Student: The target is Plasmodium L-dopachrome isomerase: MPCCEVITNVNLPDDNVQSTLSQIENAISDVMGKPLGYIMSNYDYQKNLRFGGSNEAYCFVRITSIGGINRSNNSALADQITKLLVSNLNVKSRRIYVEFRDCSAQNFAFSGSLFG

The starting design is a 70-residue minibinder: SDAAVRDLVNEYMLIRDVKGLAAARAFLARRSKEFTYEAIERMIKIEKAKQHKRVRPLYDEFLRVLREVS

Modelled complex:
Amino acid sequence: MPCCEVITNVNLPDDNVQSTLSQIENAISDVMGKPLGYIMSNYDYQKNLRFGGSNEAYCFVRITSIGGINRSNNSALADQITKLLVSNLNVKSRRIYVEFRDCSAQNFAFSGSLFG
Amino acid sequence: SDAAVRDLVNEYMLIRDVKGLAAARAFLARRSKEFTYEAIERMIKIEKAKQHKRVRPLYDEFLRVLREVS
Repeated sequence: MPCCEVITNVNLPDDNVQSTLSQIENAISDVMGKPLGYIMSNYDYQKNLRFGGSNEAYCFVRITSIGGINRSNNSALADQITKLLVSNLNVKSRRIYVEFRDCSAQNFAFSGSLFG
Repeated sequence: SDAAVRDLVNEYMLIRDVKGLAAARAFLARRSKEFTYEAIERMIKIEKAKQHKRVRPLYDEFLRVLREVS
């Protein structure tokens, strides 16, 4: 159950947002080996976002998943997602941070019930 | 509806991932009674076509499980 949130002060046209999210979902599916049908992504545009005392282009990415969070996958996703955001958002790689959260099944609910 | 069948297909795959094949099989045996075999089979193939090559074998396994529980 991967969920990816992209928080950024870079405003993109809606079609470019959708394309970027689709590319991120594909990267997650390829690296984790998880079907697209239960991958979620969101682009959270926050015009006032700051990092290092600056409002220059910045991205914070959070990936939460039940399984698929480990050193090897995290390294591959960090690399692929950073390259996608540099290319699509024109954000410098040194202003992109990626957080990975491994979630246990008991901390995820679906249709009113826990997985674990 | 196609949406309800797609939900079943995606739920199966999620249960398989989190709880394993035995749990997904039991889920399918229970839920497959809500739809025709043909409707479920068609939707599995539609969803498979959307996937990267690495993931597609999971849908071939799904088709085999569907035949077994039907």

Where do they meet?

Tutor: Binder helix 1 lies against target Met1, Lys34, Pro35, Gly37, Tyr38, Ile66, Phe110 and Phe115, all in loops. Helix 4 and the loop before it cover the target stretch from Asp30 to Leu36. All structures and binding outcomes here are computed predictions, not measurements.

Student: What does K19R/Q51R do? Lys19 in helix 1 touches target Phe115, while loop residue Gln51 rests on target Pro35 and hydrogen-bonds to the Leu36 backbone.

Tutor: It is computed to be strongly unfavorable. No reliable pose emerges, so contacts cannot explain the loss.

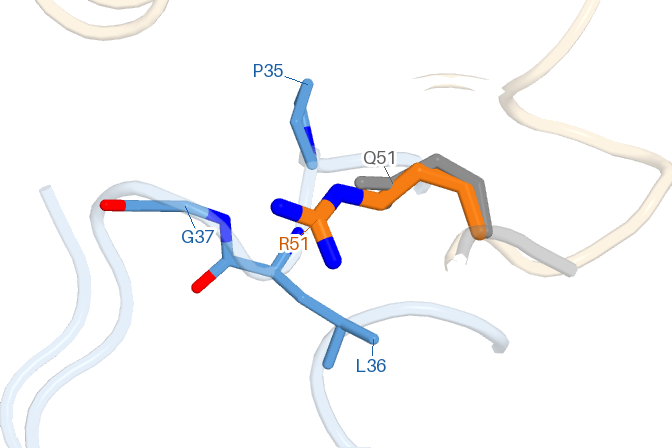
Q51R laid onto the parent's pose, with the old side chain gray, the new one orange and target Pro35, Leu36 and Gly37 blue. These views use one predicted model apiece and draw its polar contacts as dashes; the text counts only contacts that most of the models share.

Student: And M13K/Q51K? It replaces the same glutamine, plus Met13 in helix 1, which lies against target Pro35 and Tyr38.

Tutor: A large predicted loss, with no dependable placement. Lysine may suit the nonpolar surface of target Pro35 poorly, but either change could be responsible.

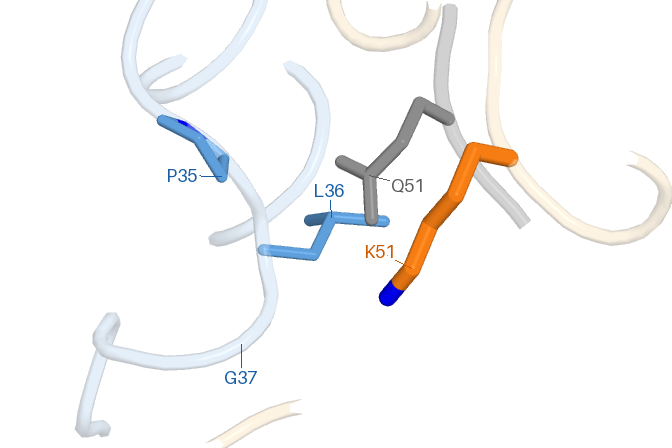
Q51K laid onto the parent's pose, beside target Pro35, Leu36 and Gly37.

Student: Asn10 in helix 1 hydrogen-bonds to the backbone of target Gly37. What about N10T?

Tutor: The prediction hardly moves, so the parent stays. Thr10 only grazes target Gly37 and Tyr38, suggesting that the hydrogen bond is dispensable.

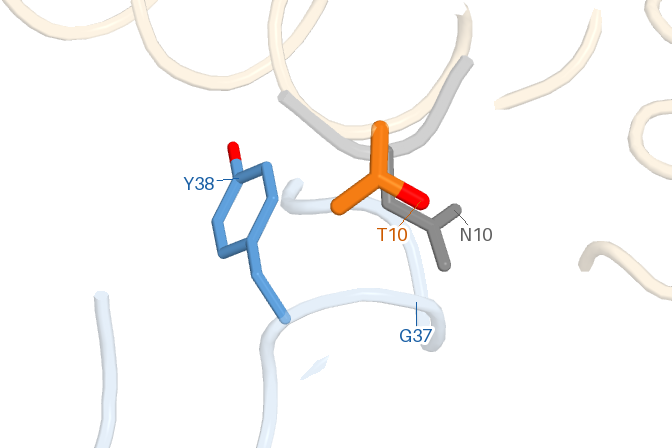
N10T beside target Gly37 and Tyr38.

Student: How does V18I/Y59F fare? Val18 in helix 1 touches target Ile66 and Phe115, and Tyr59 in helix 4 meets target Pro35.

Tutor: It is computed to be favorable and becomes the parent. Both residues keep their partners. An added carbon at 18 or a removed hydroxyl at 59 may better match these hydrophobic surfaces, though their effects cannot be separated.

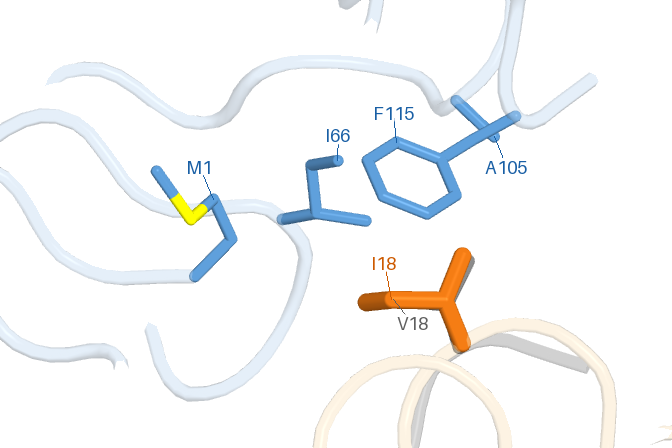
V18I among target Met1, Ile66, Ala105 and Phe115.

Student: Leu14 in helix 1 sits against target Met1, Tyr38 and Phe115. What happens with L14M?

Tutor: It is computed to be neutral and is not kept. Met14 trades target Met1 for Phe110, perhaps an even exchange.

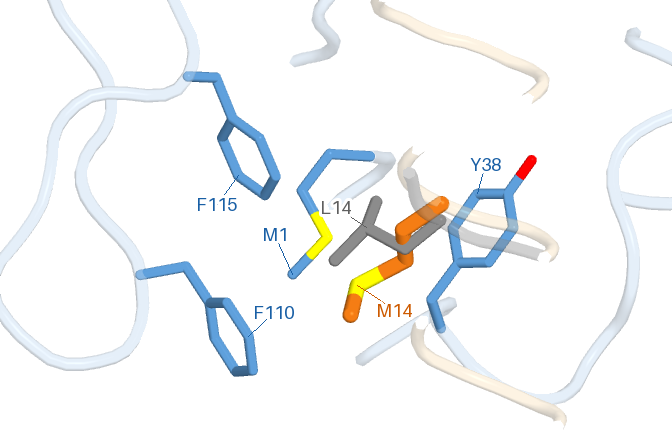
L14M among target Met1, Tyr38, Phe110 and Phe115.

Student: What about L14I/H52F, replacing that leucine and loop residue His52, which hydrogen-bonds to target Asp30?

Tutor: The predicted loss is large, and the pose is uncertain. Phenylalanine cannot make that hydrogen bond, and isoleucine branches closer to the backbone than leucine. Either might matter.

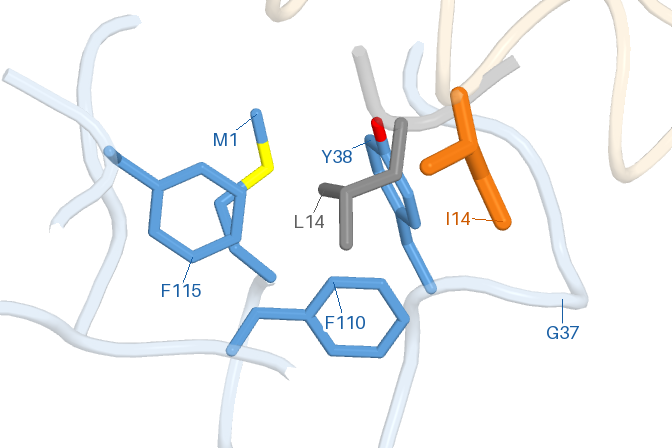
L14I near target Met1, Gly37, Tyr38, Phe110 and Phe115.

Student: And H52R alone, at the same contact with target Asp30?

Tutor: A predicted gain, carried forward. Arg52 forms a salt bridge with target Asp30 and reaches Asn26. Its length and dependable positive charge probably suit this acidic spot.

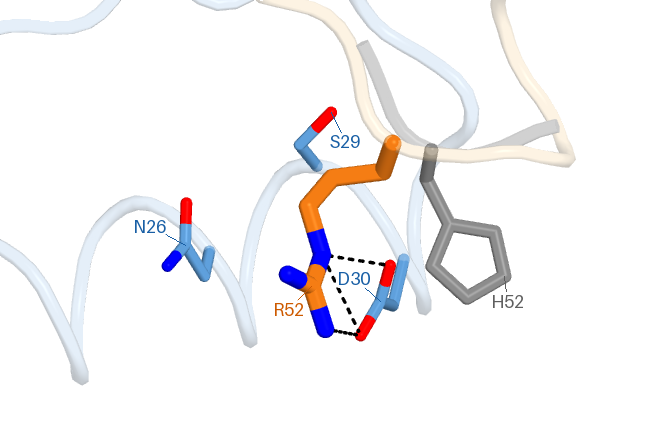
H52R beside target Asn26, Ser29 and Asp30.

Student: E11D/D17E/Q51K changes the loop glutamine and two helix 1 residues. Glu11 touches target Phe110, while Asp17 makes a salt bridge with target Lys34 and a hydrogen bond to Tyr38. What follows?

Tutor: It is computed to be very unfavorable, without a trustworthy pose. Both acids keep their charge, so reach may matter, but Q51K also appears in an earlier losing design.

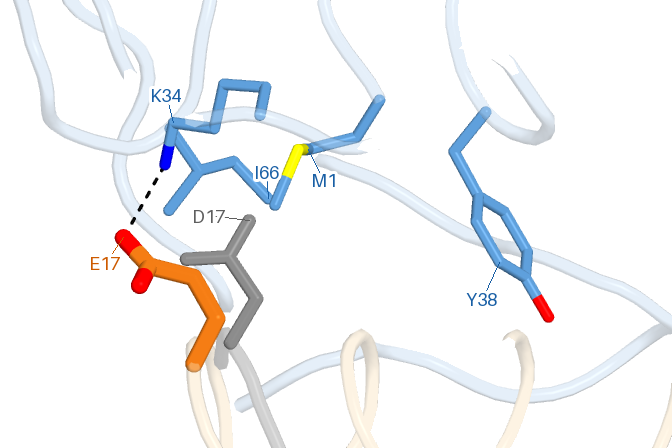
D17E among target Met1, Lys34, Tyr38 and Ile66.

Student: What of I18F/V55P? Ile18 contacts target Ile66 and Phe115, and Val55 in helix 4 covers target Gly33, Lys34 and Pro35.

Tutor: A large predicted loss, leaving the binder's position unresolved. Proline may distort helix 4, or phenylalanine may crowd its site.

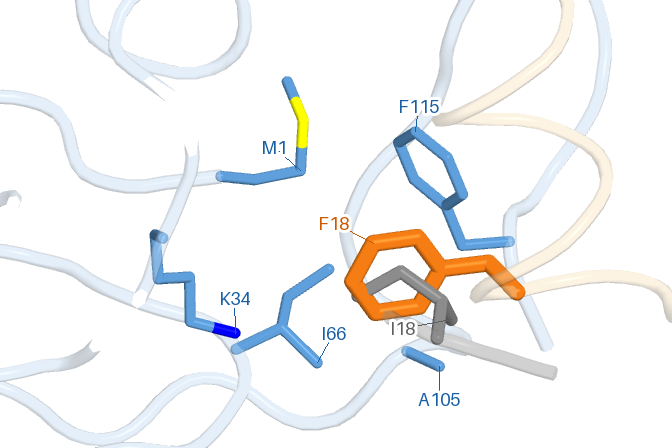
I18F among target Met1, Lys34, Ile66, Ala105 and Phe115.

Student: And D17A/V55Q/F59T? Asp17 pairs with target Lys34, while Val55 and Phe59 both touch target Pro35.

Tutor: This is computed to be strongly unfavorable, and no convincing complex forms. Removing a charge pair while making two hydrophobic residues polar plausibly undermines both helices' contacts.

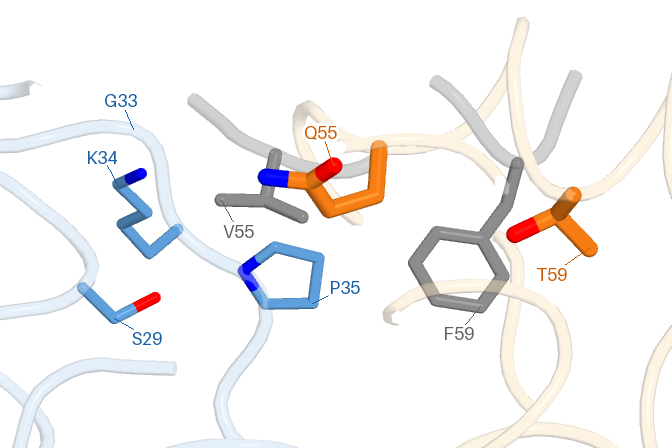
V55Q and F59T near target Ser29, Gly33, Lys34 and Pro35.

Student: How about L14W/Q51M/L58K? Leu14 touches target Met1, Tyr38 and Phe115, while Gln51 and helix 4's Leu58 lie on target Pro35.

Tutor: The predicted loss is large. Trp14 exchanges target Met1 for Phe110, Met51 lacks the hydrogen bond to target Leu36, and Lys58 leaves Pro35 to bond with the target's Gly33 backbone. Binder Glu11, Ile18 and Arg52 also lose contacts, suggesting a wider shift.

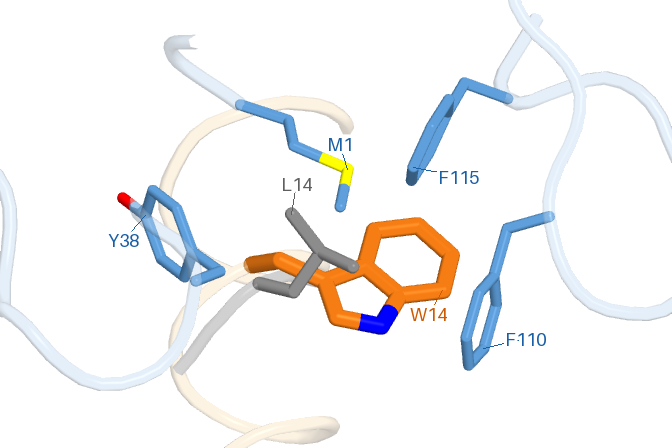
L14W among target Met1, Tyr38, Phe110 and Phe115.

Student: Arg25 in helix 2 has no stable contact with the target. What does R25K do?

Tutor: The prediction is essentially unchanged, and the parent stays. Lys25 keeps the charge and likewise finds no lasting target partner.

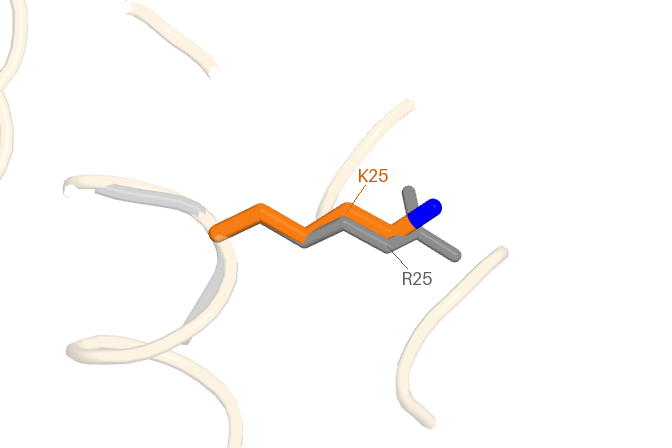
R25K, with no target residue close enough to draw.

Student: And I46A, in helix 3, also away from the interface?

Tutor: It is computed to be neutral and is not adopted. Ala46 does not engage the target either, which probably explains the tolerance.

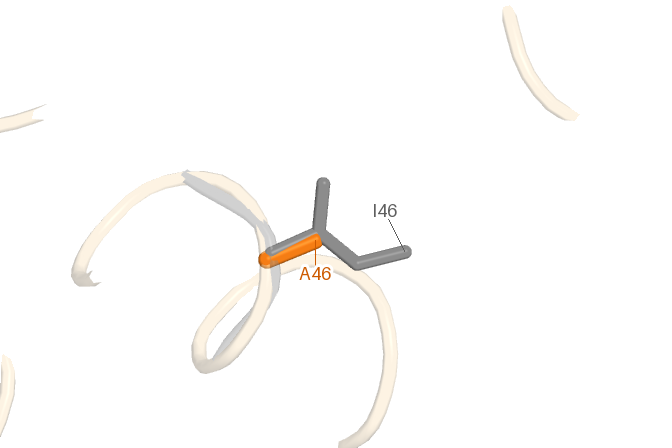
I46A, with no target residue near enough to show.

Student: What about N10T/L14Q/L66A? Asn10 touches target Gly37, Leu14 meets target Met1, Tyr38 and Phe115, and the binder's Leu66 in helix 4 has no regular target partner.

Tutor: It is computed to be favorable, and all three changes enter the parent. Gln14 keeps leucine's partners, Thr10 brushes target Gly37 and Tyr38, and Ala66 stays off the interface. Binder Asp17 and Ile18 now touch target Met1, so helix 1 may sit more snugly. No single change can take the credit.

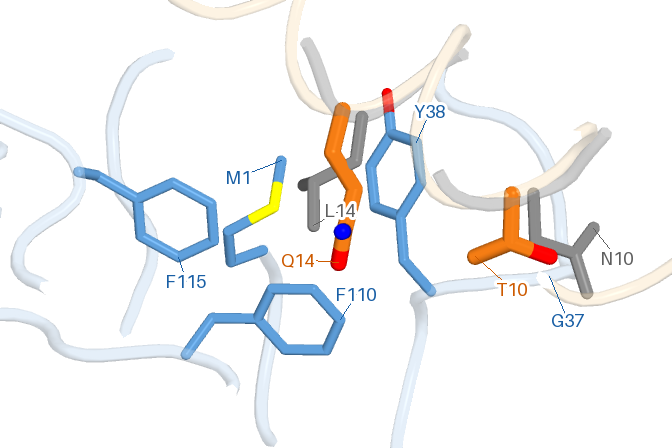
L14Q and N10T among target Met1, Gly37, Tyr38, Phe110 and Phe115.

Student: How does E11M/R52I do? Glu11 lies on target Phe110, and Arg52 engages target Asn26 and Asp30.

Tutor: It brings a large predicted loss. Met11 still meets Phe110, while Ile52 touches target Ser29 and Asp30 without a salt bridge, a plausible cause. Binder Asp17 also loses target Met1, and Val55 loses target Pro35.

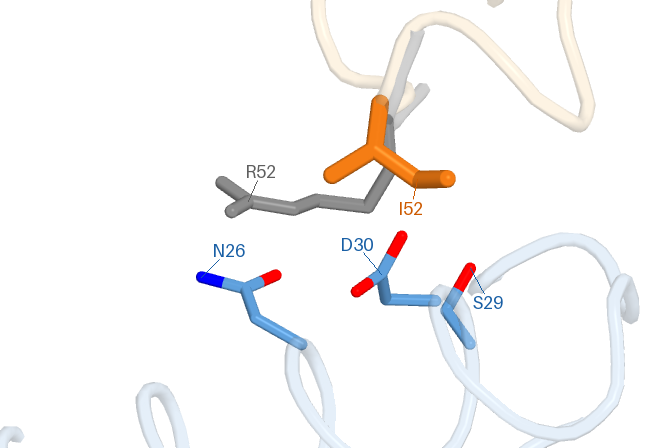
R52I beside target Asn26, Ser29 and Asp30.

Student: And T10F/Q14V/R54W? Thr10 skims target Gly37 and Tyr38, Gln14 touches target Met1, Tyr38 and Phe115, and Arg54 in helix 4 hydrogen-bonds to the target backbone at Asp30 and Val31.

Tutor: It is computed to be highly unfavorable. Phe10 settles against target Gly37, Tyr38 and Phe110, and Val14 keeps glutamine's partners, but Trp54 merely grazes Asp30. Binder Asp17 and Ile18 lose target Met1. The missing backbone bonds may outweigh the added packing.

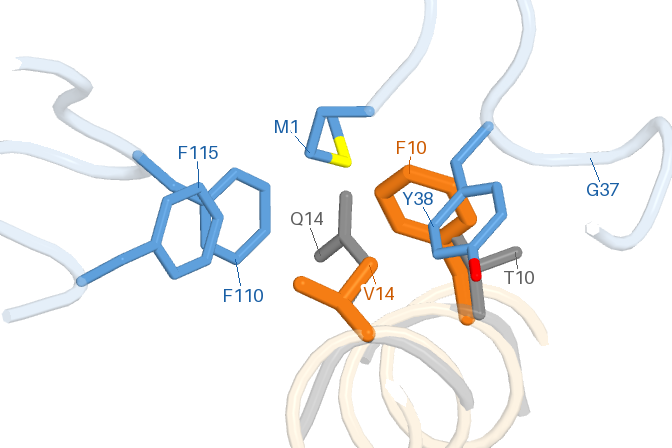
Q14V and T10F among target Met1, Gly37, Tyr38, Phe110 and Phe115.

Student: What does D17N do alone? Asp17 touches target Met1 and bonds with Lys34 and Tyr38.

Tutor: It gives a predicted loss. Asn17 hydrogen-bonds to target Lys34 and still touches Tyr38, but the salt bridge, the Tyr38 hydrogen bond and the Met1 contact disappear. Since the side chains are similar in size, the charged carboxylate probably matters.

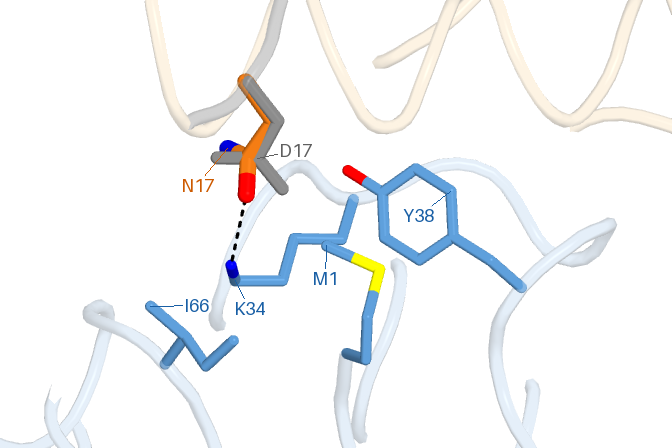
D17N among target Met1, Lys34, Tyr38 and Ile66.

Student: What about E11T/R52E/L58H? Glu11 meets target Phe110, Arg52 pairs with target Asp30, and Leu58 now only skims target Gly33 and Pro35.

Tutor: The predicted loss is large. Glu52 puts a negative charge beside Asp30, likely causing repulsion. Thr11 and His58 make only faint contacts, and binder residues 14, 17 and 18 lose target Met1, so the blame may be shared.

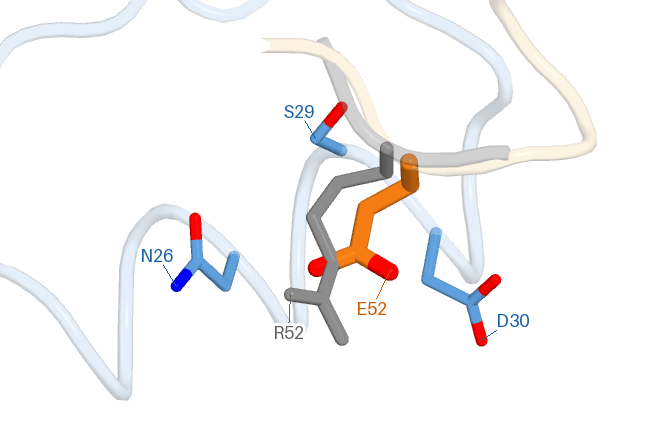
R52E beside target Asn26, Ser29 and Asp30.

Student: And A3E/R52P/F59Y? Ala3 in helix 1 is off the interface, Arg52 engages target Asn26 and Asp30, and Phe59 rests on target Pro35.

Tutor: It is computed to be unfavorable. Glu3 stays clear, Tyr59 keeps Pro35, and Pro52 touches target Ser29, Asp30 and Leu36. The missing salt bridge may contribute, though other contacts shift too, with Ile18 losing target Phe115.

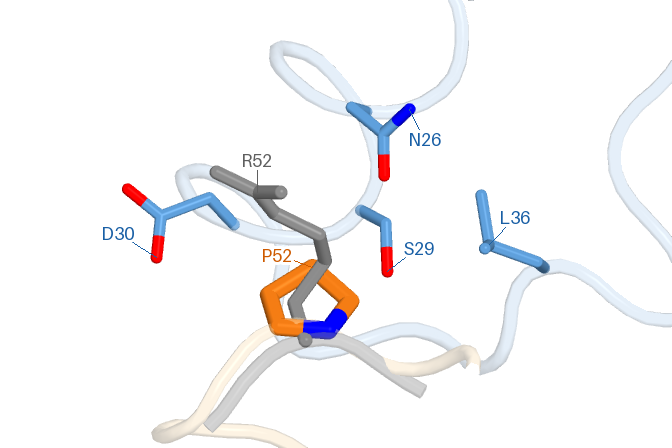
R52P near target Asn26, Ser29, Asp30 and Leu36.

Student: Which design is best overall?

Tutor: The one carrying N10T/L14Q/V18I/H52R/Y59F/L66A, a large predicted gain over the start, with a confidently modelled interface: SDAAVRDLVTEYMQIRDIKGLAAARAFLARRSKEFTYEAIERMIKIEKAKQRKRVRPLFDEFLRVAREVS

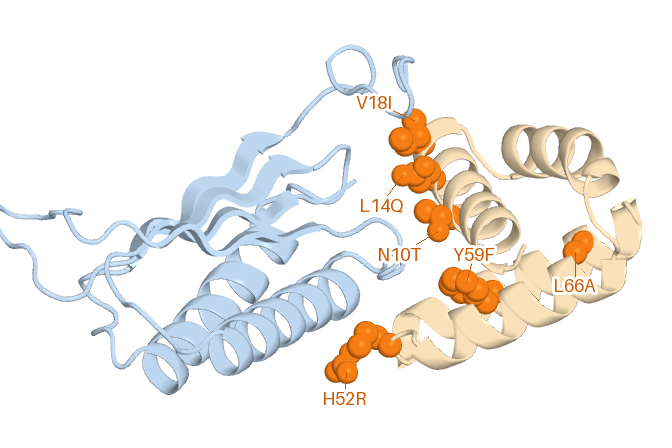
The final complex, with the target pale blue, the binder pale orange and side chains that differ from the start as orange spheres.

Student: What does this target want from a binder?

Tutor: The predictions favor two charge pairs, each supported by a single change: binder Asp17 with target Lys34, and binder Arg52 with target Asp30.

Combined changes give less certain support for the rest. The favored design places hydrophobic Met13, Val55 and Phe59 around target Pro35, and Ile18 against target Met1, Ile66 and Phe115. Binder Gln51 and Arg54 supply hydrogen bonds to the target backbone, and Glu11 lies on target Phe110. Position 14 accepts leucine, methionine or glutamine, all medium-sized and unbranched next to the backbone.

The predictions argue against neutralizing Asp17 or making position 52 acidic or nonpolar. More tentatively, they disfavor positive charge at 51, tryptophan or beta-branching at 14, aromatic bulk at 18 or 54, and proline or polar replacements in the hydrophobic group around target Pro35.